# Fitting a helical minibinder to ClpS

How can a small protein cover an oily patch while accommodating the charges around it? This site on ClpS, the ATP-dependent Clp protease adapter protein from Agrobacterium rubi, mixes phenylalanine, isoleucine and alanine with glutamate, lysine and arginine. Nonpolar groups benefit from burial, whereas charged ones need water or a suitable partner.

The target sequence: MSDDAVDLKPKLKTTPKLERPKLYKVILLNDDYTPREFVTIVLKSVFRMGEETGRRVMLIAHQMGSAVVVVCTRDIAETKAKEAIDLAKEAGYPLMFTTEPEE

The starting binder, 75 residues long: ESFFDRLERIAENASNREEDEYLRSMLSEELKELDRSRASSDEMKEILRAIFYLMRVLRRLAPDGGGFRDRFRFR

Computed backbone of the complex, before any changes:
């Protein structure tokens, strides 16, 4: 009776197109005050990077001014960025992470 | 000499530029050791917070001229 034949994309109005959730980048910004070891500790502990990946991301940020840390859903990106920023704040460092849409 | 023994000695000797550099050197070594450790993510965060809590306490006591030593001189 109903339902596979559901013309529920109906003429009533535009059927909402469900798009996959927009992804967000978490971006590490370089600064001249935060020790390198603190940066890698944050990358390993908050973003669960391995030793090599954490060091590489830290070095990219140092070299290029910024580095992409992770690409994930908006809620996760904002939560992880806030956690990292708060940890830096507790330590007295200006270390900053930002989020922005991917594409 | 334990980390706490070093901190206590610094607090007893009054803060100055040389003591600040010593504290920064000690922090650098503690961060390097933590970075190289096999601690889990949660353990790293706990240890990191403990290190910085202690550093904050020492700096607060030192910069105000009535440092840790002065406040406890009569004990």

A script chose the mutations, and each mutant was built on and compared with the current lead, the best design up to that point. All structures and outcomes here were computed, by predicting each complex and scoring its interface, and none was measured.

## 1. S41Q

The binder's Ser41, in helix 3, touched target Ser45 and hydrogen-bonded to the backbone of target Lys44. The glutamine mutant was a poorer predicted binder. It could not be placed reliably on ClpS, perhaps because the longer side chain lacked room.

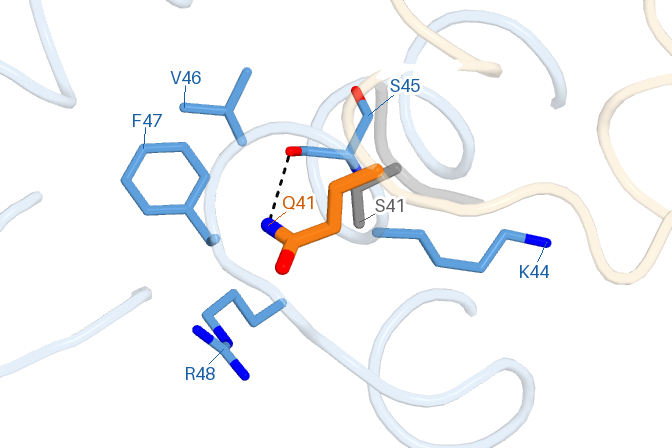
S41Q near target Lys44, Ser45 and Arg48, with the old side chain gray, the new one orange and target residues blue. Here and below, any dashes link polar atoms that lie close in one sampled model; the text counts only contacts that most of the models share.

## 2. L31I

Leu31, in binder helix 2, rested against target Pro35. Swapping it for isoleucine brought a large predicted loss. The binding arrangement became uncertain. Isoleucine branches closer to the backbone, which may have suited the helix or its packing less well.

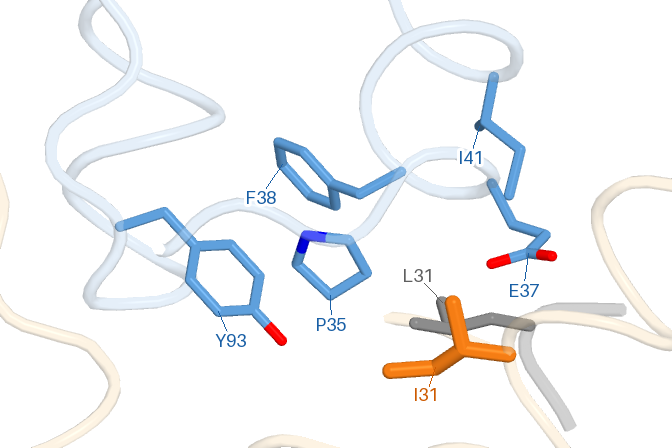
L31I overlaid on the earlier pose, with target Pro35, Phe38 and Ile41.

## 3. R49G

On binder helix 3, Arg49 lay against target Leu87 and formed a salt bridge with target Glu90. With glycine there, the design was predicted to bind far worse. No dependable pose emerged, plausibly because glycine both removes those contacts and loosens a helix.

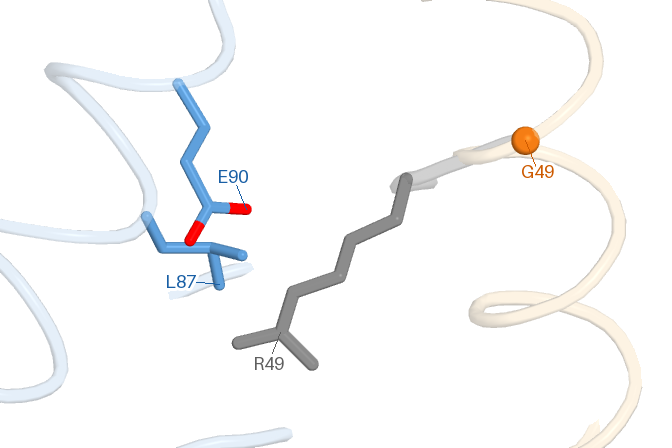
R49G overlaid on the earlier pose, with target Leu87 and Glu90.

## 4. S41A

Alanine removed the hydroxyl of binder Ser41, the residue that touched target Ser45 and bonded to the backbone of target Lys44. This mutant was a far better predicted binder and became the current lead.

Ala41 nestled against target Ser45 and Arg48. Binder Asp42 gained a salt bridge to that arginine, although the positive charge of binder Lys45 also came near it. Given the glutamine result, a small, helix-favoring side chain probably let helix 3 sit more snugly.

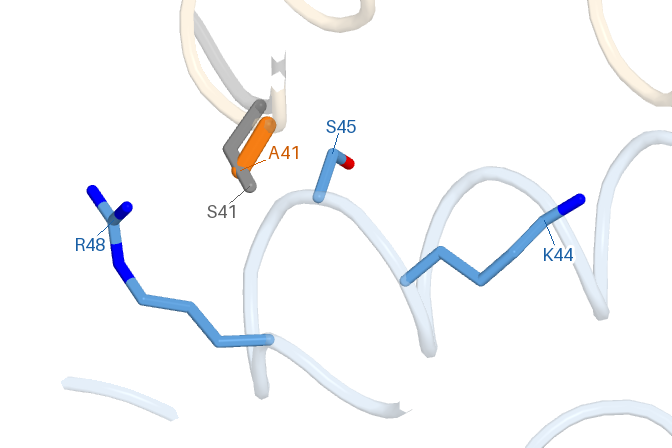
S41A with target Lys44, Ser45 and Arg48.

## 5. F72D

Phe72, in the binder's tail loop, had no lasting contact with ClpS. Aspartate in its place was predicted to weaken binding greatly. The complex had no trustworthy pose, a result that direct contacts did not explain.

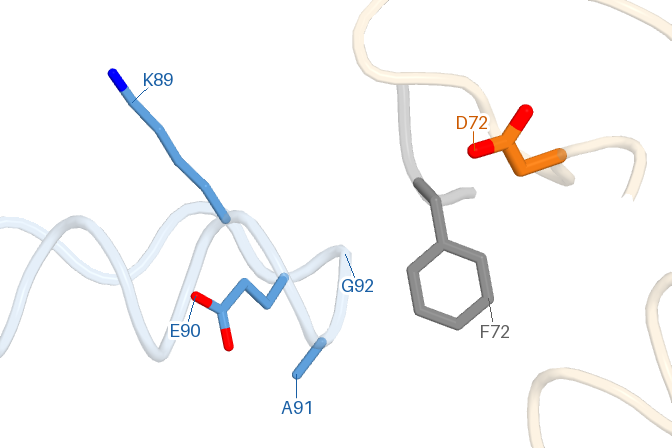
F72D overlaid on the earlier pose, with target Lys89, Glu90 and Ala91.

## 6. R56K

Arg56, in binder helix 3, had originally hydrogen-bonded to the backbone of target Glu90 but had no consistent partner in the current lead. The lysine mutant was far inferior by the score. Its placement was uncertain even though the charge was preserved, and the contacts offered no clear reason.

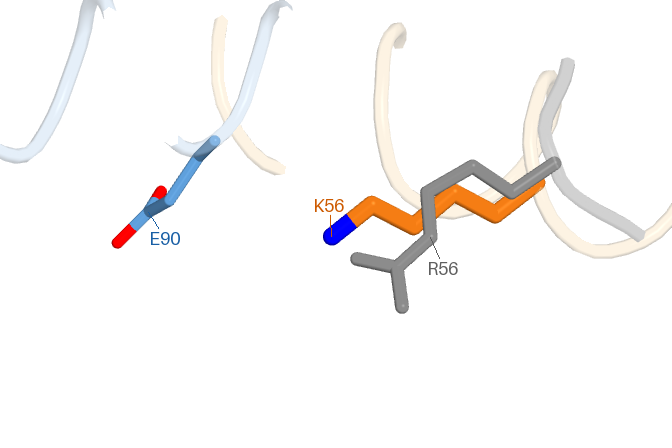
R56K with target Glu90.

## 7. L31M/K45Y

Two binder residues changed together. Leu31 had touched target Pro35, while Lys45 had met target Ser45 and Leu87, sat near Arg48 and formed a salt bridge with Glu83. The pair produced a large predicted loss, with no reliable docking. Removing the salt bridge may have mattered, but this mutant could not separate the two mutations.

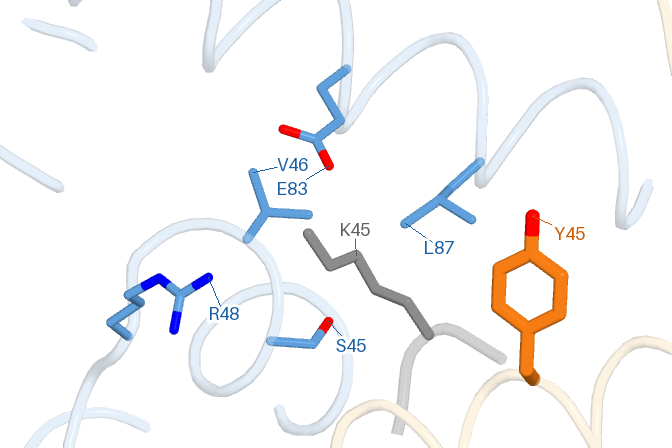
K45Y overlaid on the earlier pose, with target Ser45, Arg48, Glu83 and Leu87.

## 8. F72E

Glutamate replaced binder Phe72, which had no regular target partner. The result was a much poorer predicted binder, with an unresolved pose. As with aspartate, no lost contact at this position accounted for it.

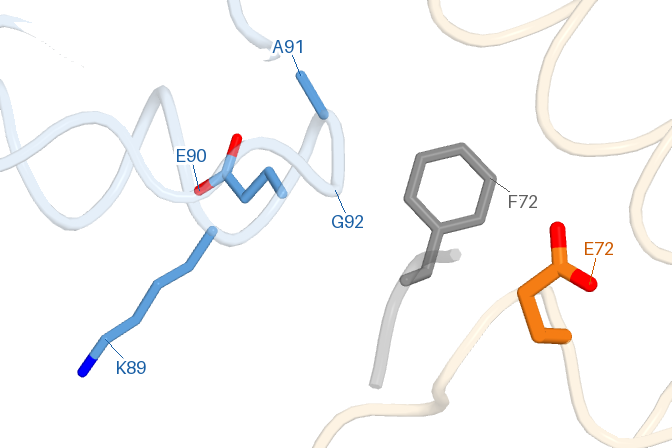
F72E overlaid on the earlier pose, with target Lys89, Glu90 and Ala91.

## 9. L31M/R75S

This mutant changed binder Leu31, which lay against target Pro35, and the binder's terminal Arg75, which made no persistent target contact. It was predicted to bind far worse. No convincing complex emerged, and neither mutation could be blamed individually.

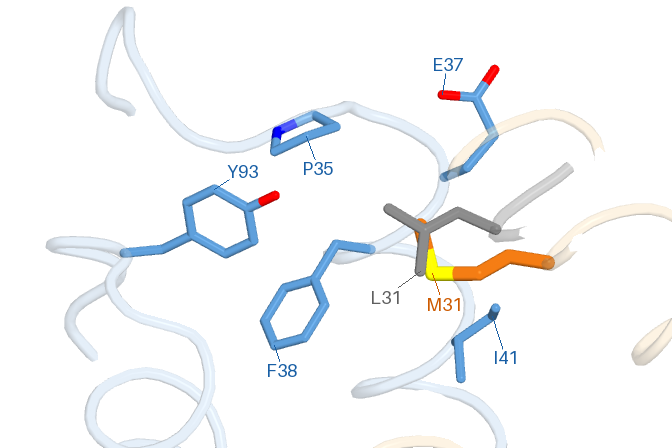
L31M with target Pro35, Phe38 and Ile41.

## 10. L48P

Leu48, in binder helix 3, covered the hydrophobic target residues Phe38 and Ile41. Proline there caused a steep predicted loss. The binder no longer had a well-defined position, probably because proline disrupts helical hydrogen bonding and cannot fill the space that leucine did.

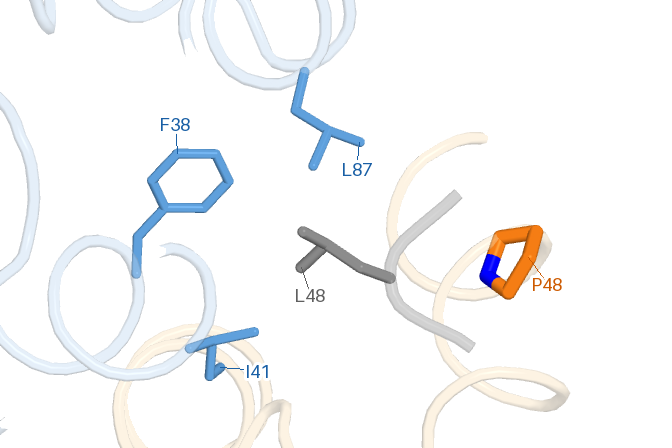
L48P overlaid on the earlier pose, with target Phe38, Ile41 and Leu87.

## 11. M44W

One turn earlier, binder Met44 fitted against target Ile41, Lys44 and Ser45. Introducing tryptophan left the design far inferior by the score. Its pose was in doubt, and the bulky, rigid ring may have been too large for this spot.

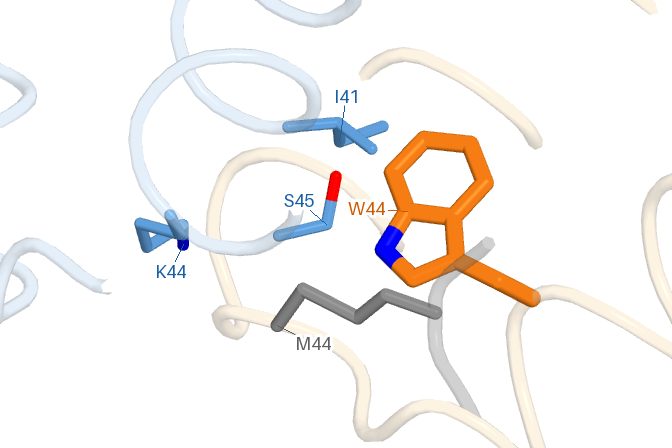
M44W overlaid on the earlier pose, with target Ile41, Lys44 and Ser45.

## 12. M44L/F52V

Both mutations fell in binder helix 3, where Met44 touched target Ile41, Lys44 and Ser45, and Phe52 touched target Phe38, Ala91 and Tyr93. Together they were predicted to strengthen binding, and they joined S41A in the current lead.

Leu44 now met target Lys44, and Val52 met target Glu90 and Ala91. Binder Lys45 traded target Leu87 for Val46 and moved clear of target Arg48. Binder Arg49 switched its salt bridge from target Glu90 to Glu83, while binder Met55 reached target Ala91. The more compact side chains may have let the helix resettle with less charge repulsion, though neither mutation was tested alone.

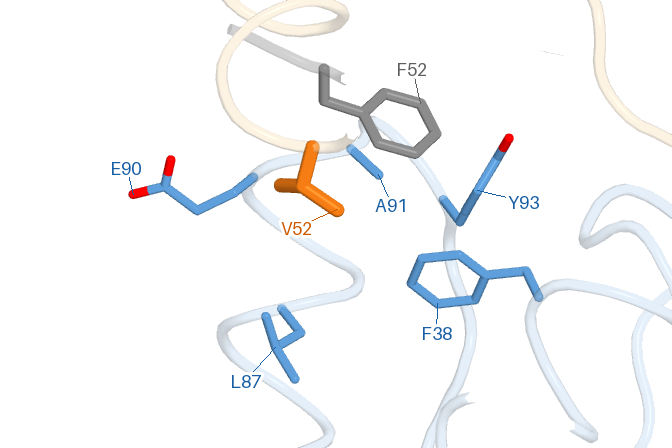
F52V with target Phe38, Glu90, Ala91 and Tyr93.

## 13. R75S

In the current lead, binder Arg75 only grazed the target stretch from Asp32 to Arg36. Serine left predicted binding about the same and was not kept. Ser75 found no stable partner, and binder Phe74 came away from target Tyr93, suggesting that these tail contacts contributed little.

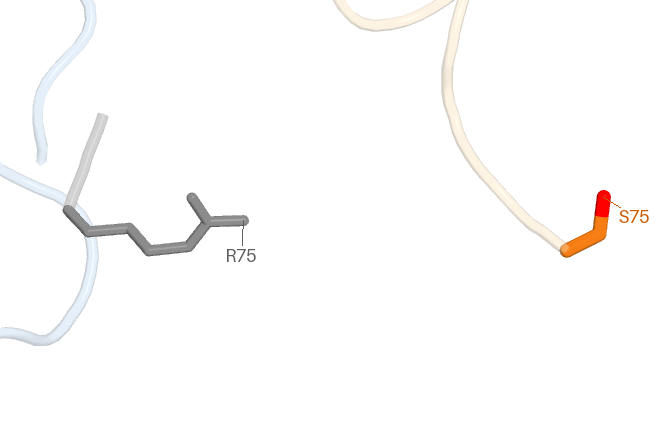
R75S with the old binder overlaid on the new pose and no target residue close enough to draw.

## 14. G67R

Gly67 sat in the binder's tail without engaging ClpS consistently. The arginine mutant was roughly level by the score, so the current lead stayed. Binder Phe74 again lost target Tyr93, and Arg67 made no lasting target contact, which probably left its charge with little to add.

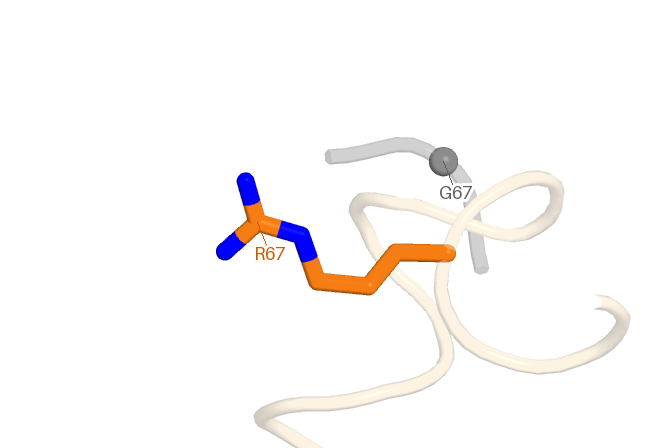
G67R with the old binder overlaid on the new pose and no target residue in drawing range.

## 15. F72D

Aspartate again replaced binder Phe72, still without a regular target partner, this time in the presence of M44L/F52V. Predicted binding was essentially unchanged, and the mutation was not carried forward.

Asp72 made no sustained target contact. The pose shifted, separating binder Phe74 from target Tyr93 and breaking a salt bridge between binder Arg56 and target Glu90. The contrast with mutant 5 suggested that the remodelled interface tolerated this mutation better.

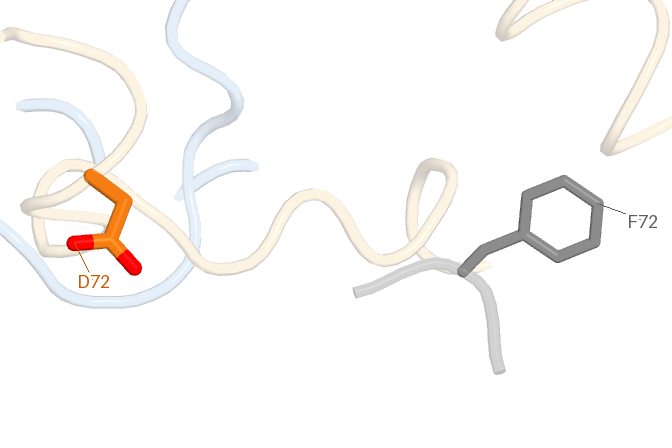
F72D with the old binder overlaid on the new pose and no target residue near enough to show.

## 16. L31M

Binder Leu31 by now only brushed target Glu37, Phe38, Ile41 and Tyr93. Methionine, introduced alone, gave a better predicted binder, which became the current lead.

Met31 settled against target Phe38, while binder Phe74 lost target Tyr93. The longer, flexible side chain probably reached the aromatic ring more easily than leucine. Mutants 7 and 9 had also carried L31M, but with second mutations and on an earlier design, and either difference could explain their losses.

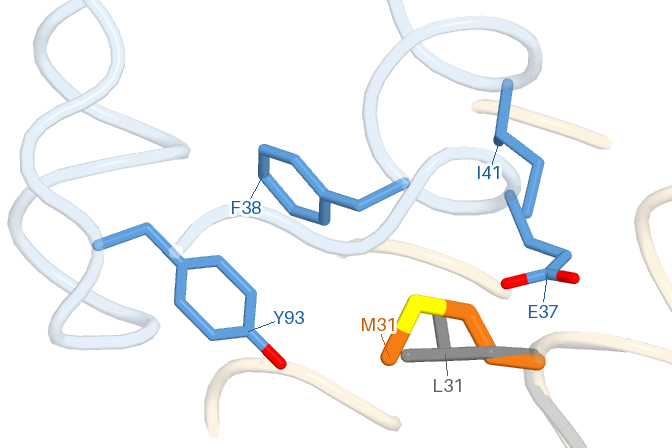
L31M with target Glu37, Phe38, Ile41 and Tyr93.

## 17. R73Y

Arg73, in the binder's tail, had no persistent contact with the target. Changing it to tyrosine brought a large predicted loss. Tyr73 found no partner either, and binder Lys45 lost its contact with target Val46. That modest change did not readily explain so large a drop.

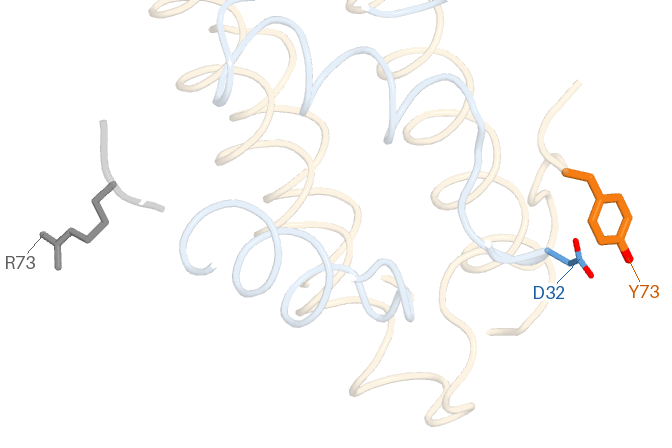
R73Y with the old binder overlaid on the new pose, alongside target Asp32.

## What ClpS wants from a binder

The best design overall was mutant 16, carrying L31M/S41A/M44L/F52V. It was predicted to bind far better than the start, with a confidently modelled interface.

The final sequence: ESFFDRLERIAENASNREEDEYLRSMLSEEMKELDRSRASADELKEILRAIVYLMRVLRRLAPDGGGFRDRFRFR

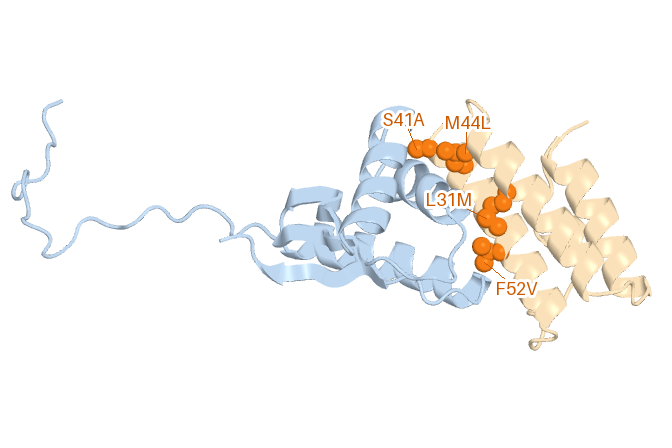
The final complex, with the target pale blue, the binder pale orange and side chains that differ from the start as orange spheres.

The predictions favored a nonpolar center built from binder helices 2 and 3. Met31, Leu34 and Leu48 between them covered target Phe38 and Ile41, while Val52 and Met55 extended the packing to target Ala91. The clearest single gain came from a small alanine at binder position 41, and compact hydrophobic residues at 44 and 52 were favored as a pair.

Around that center, the favored design matched charges. Binder Asp35 paired with target Lys44 and hydrogen-bonded to target Thr40, binder Asp42 paired with target Arg48, and binder Lys45 and Arg49 shared target Glu83. Binder Arg59 added hydrogen bonds to the backbone of target Glu90 and Ala91.

The predictions argued against glutamine at binder position 41, tryptophan at 44, isoleucine at 31, and helix breakers at 48 and 49. Tail mutations brought no gain and sometimes large, unexplained losses. Because the same mutation could fare differently as the interface changed, each preference is best rechecked in the design that will carry it.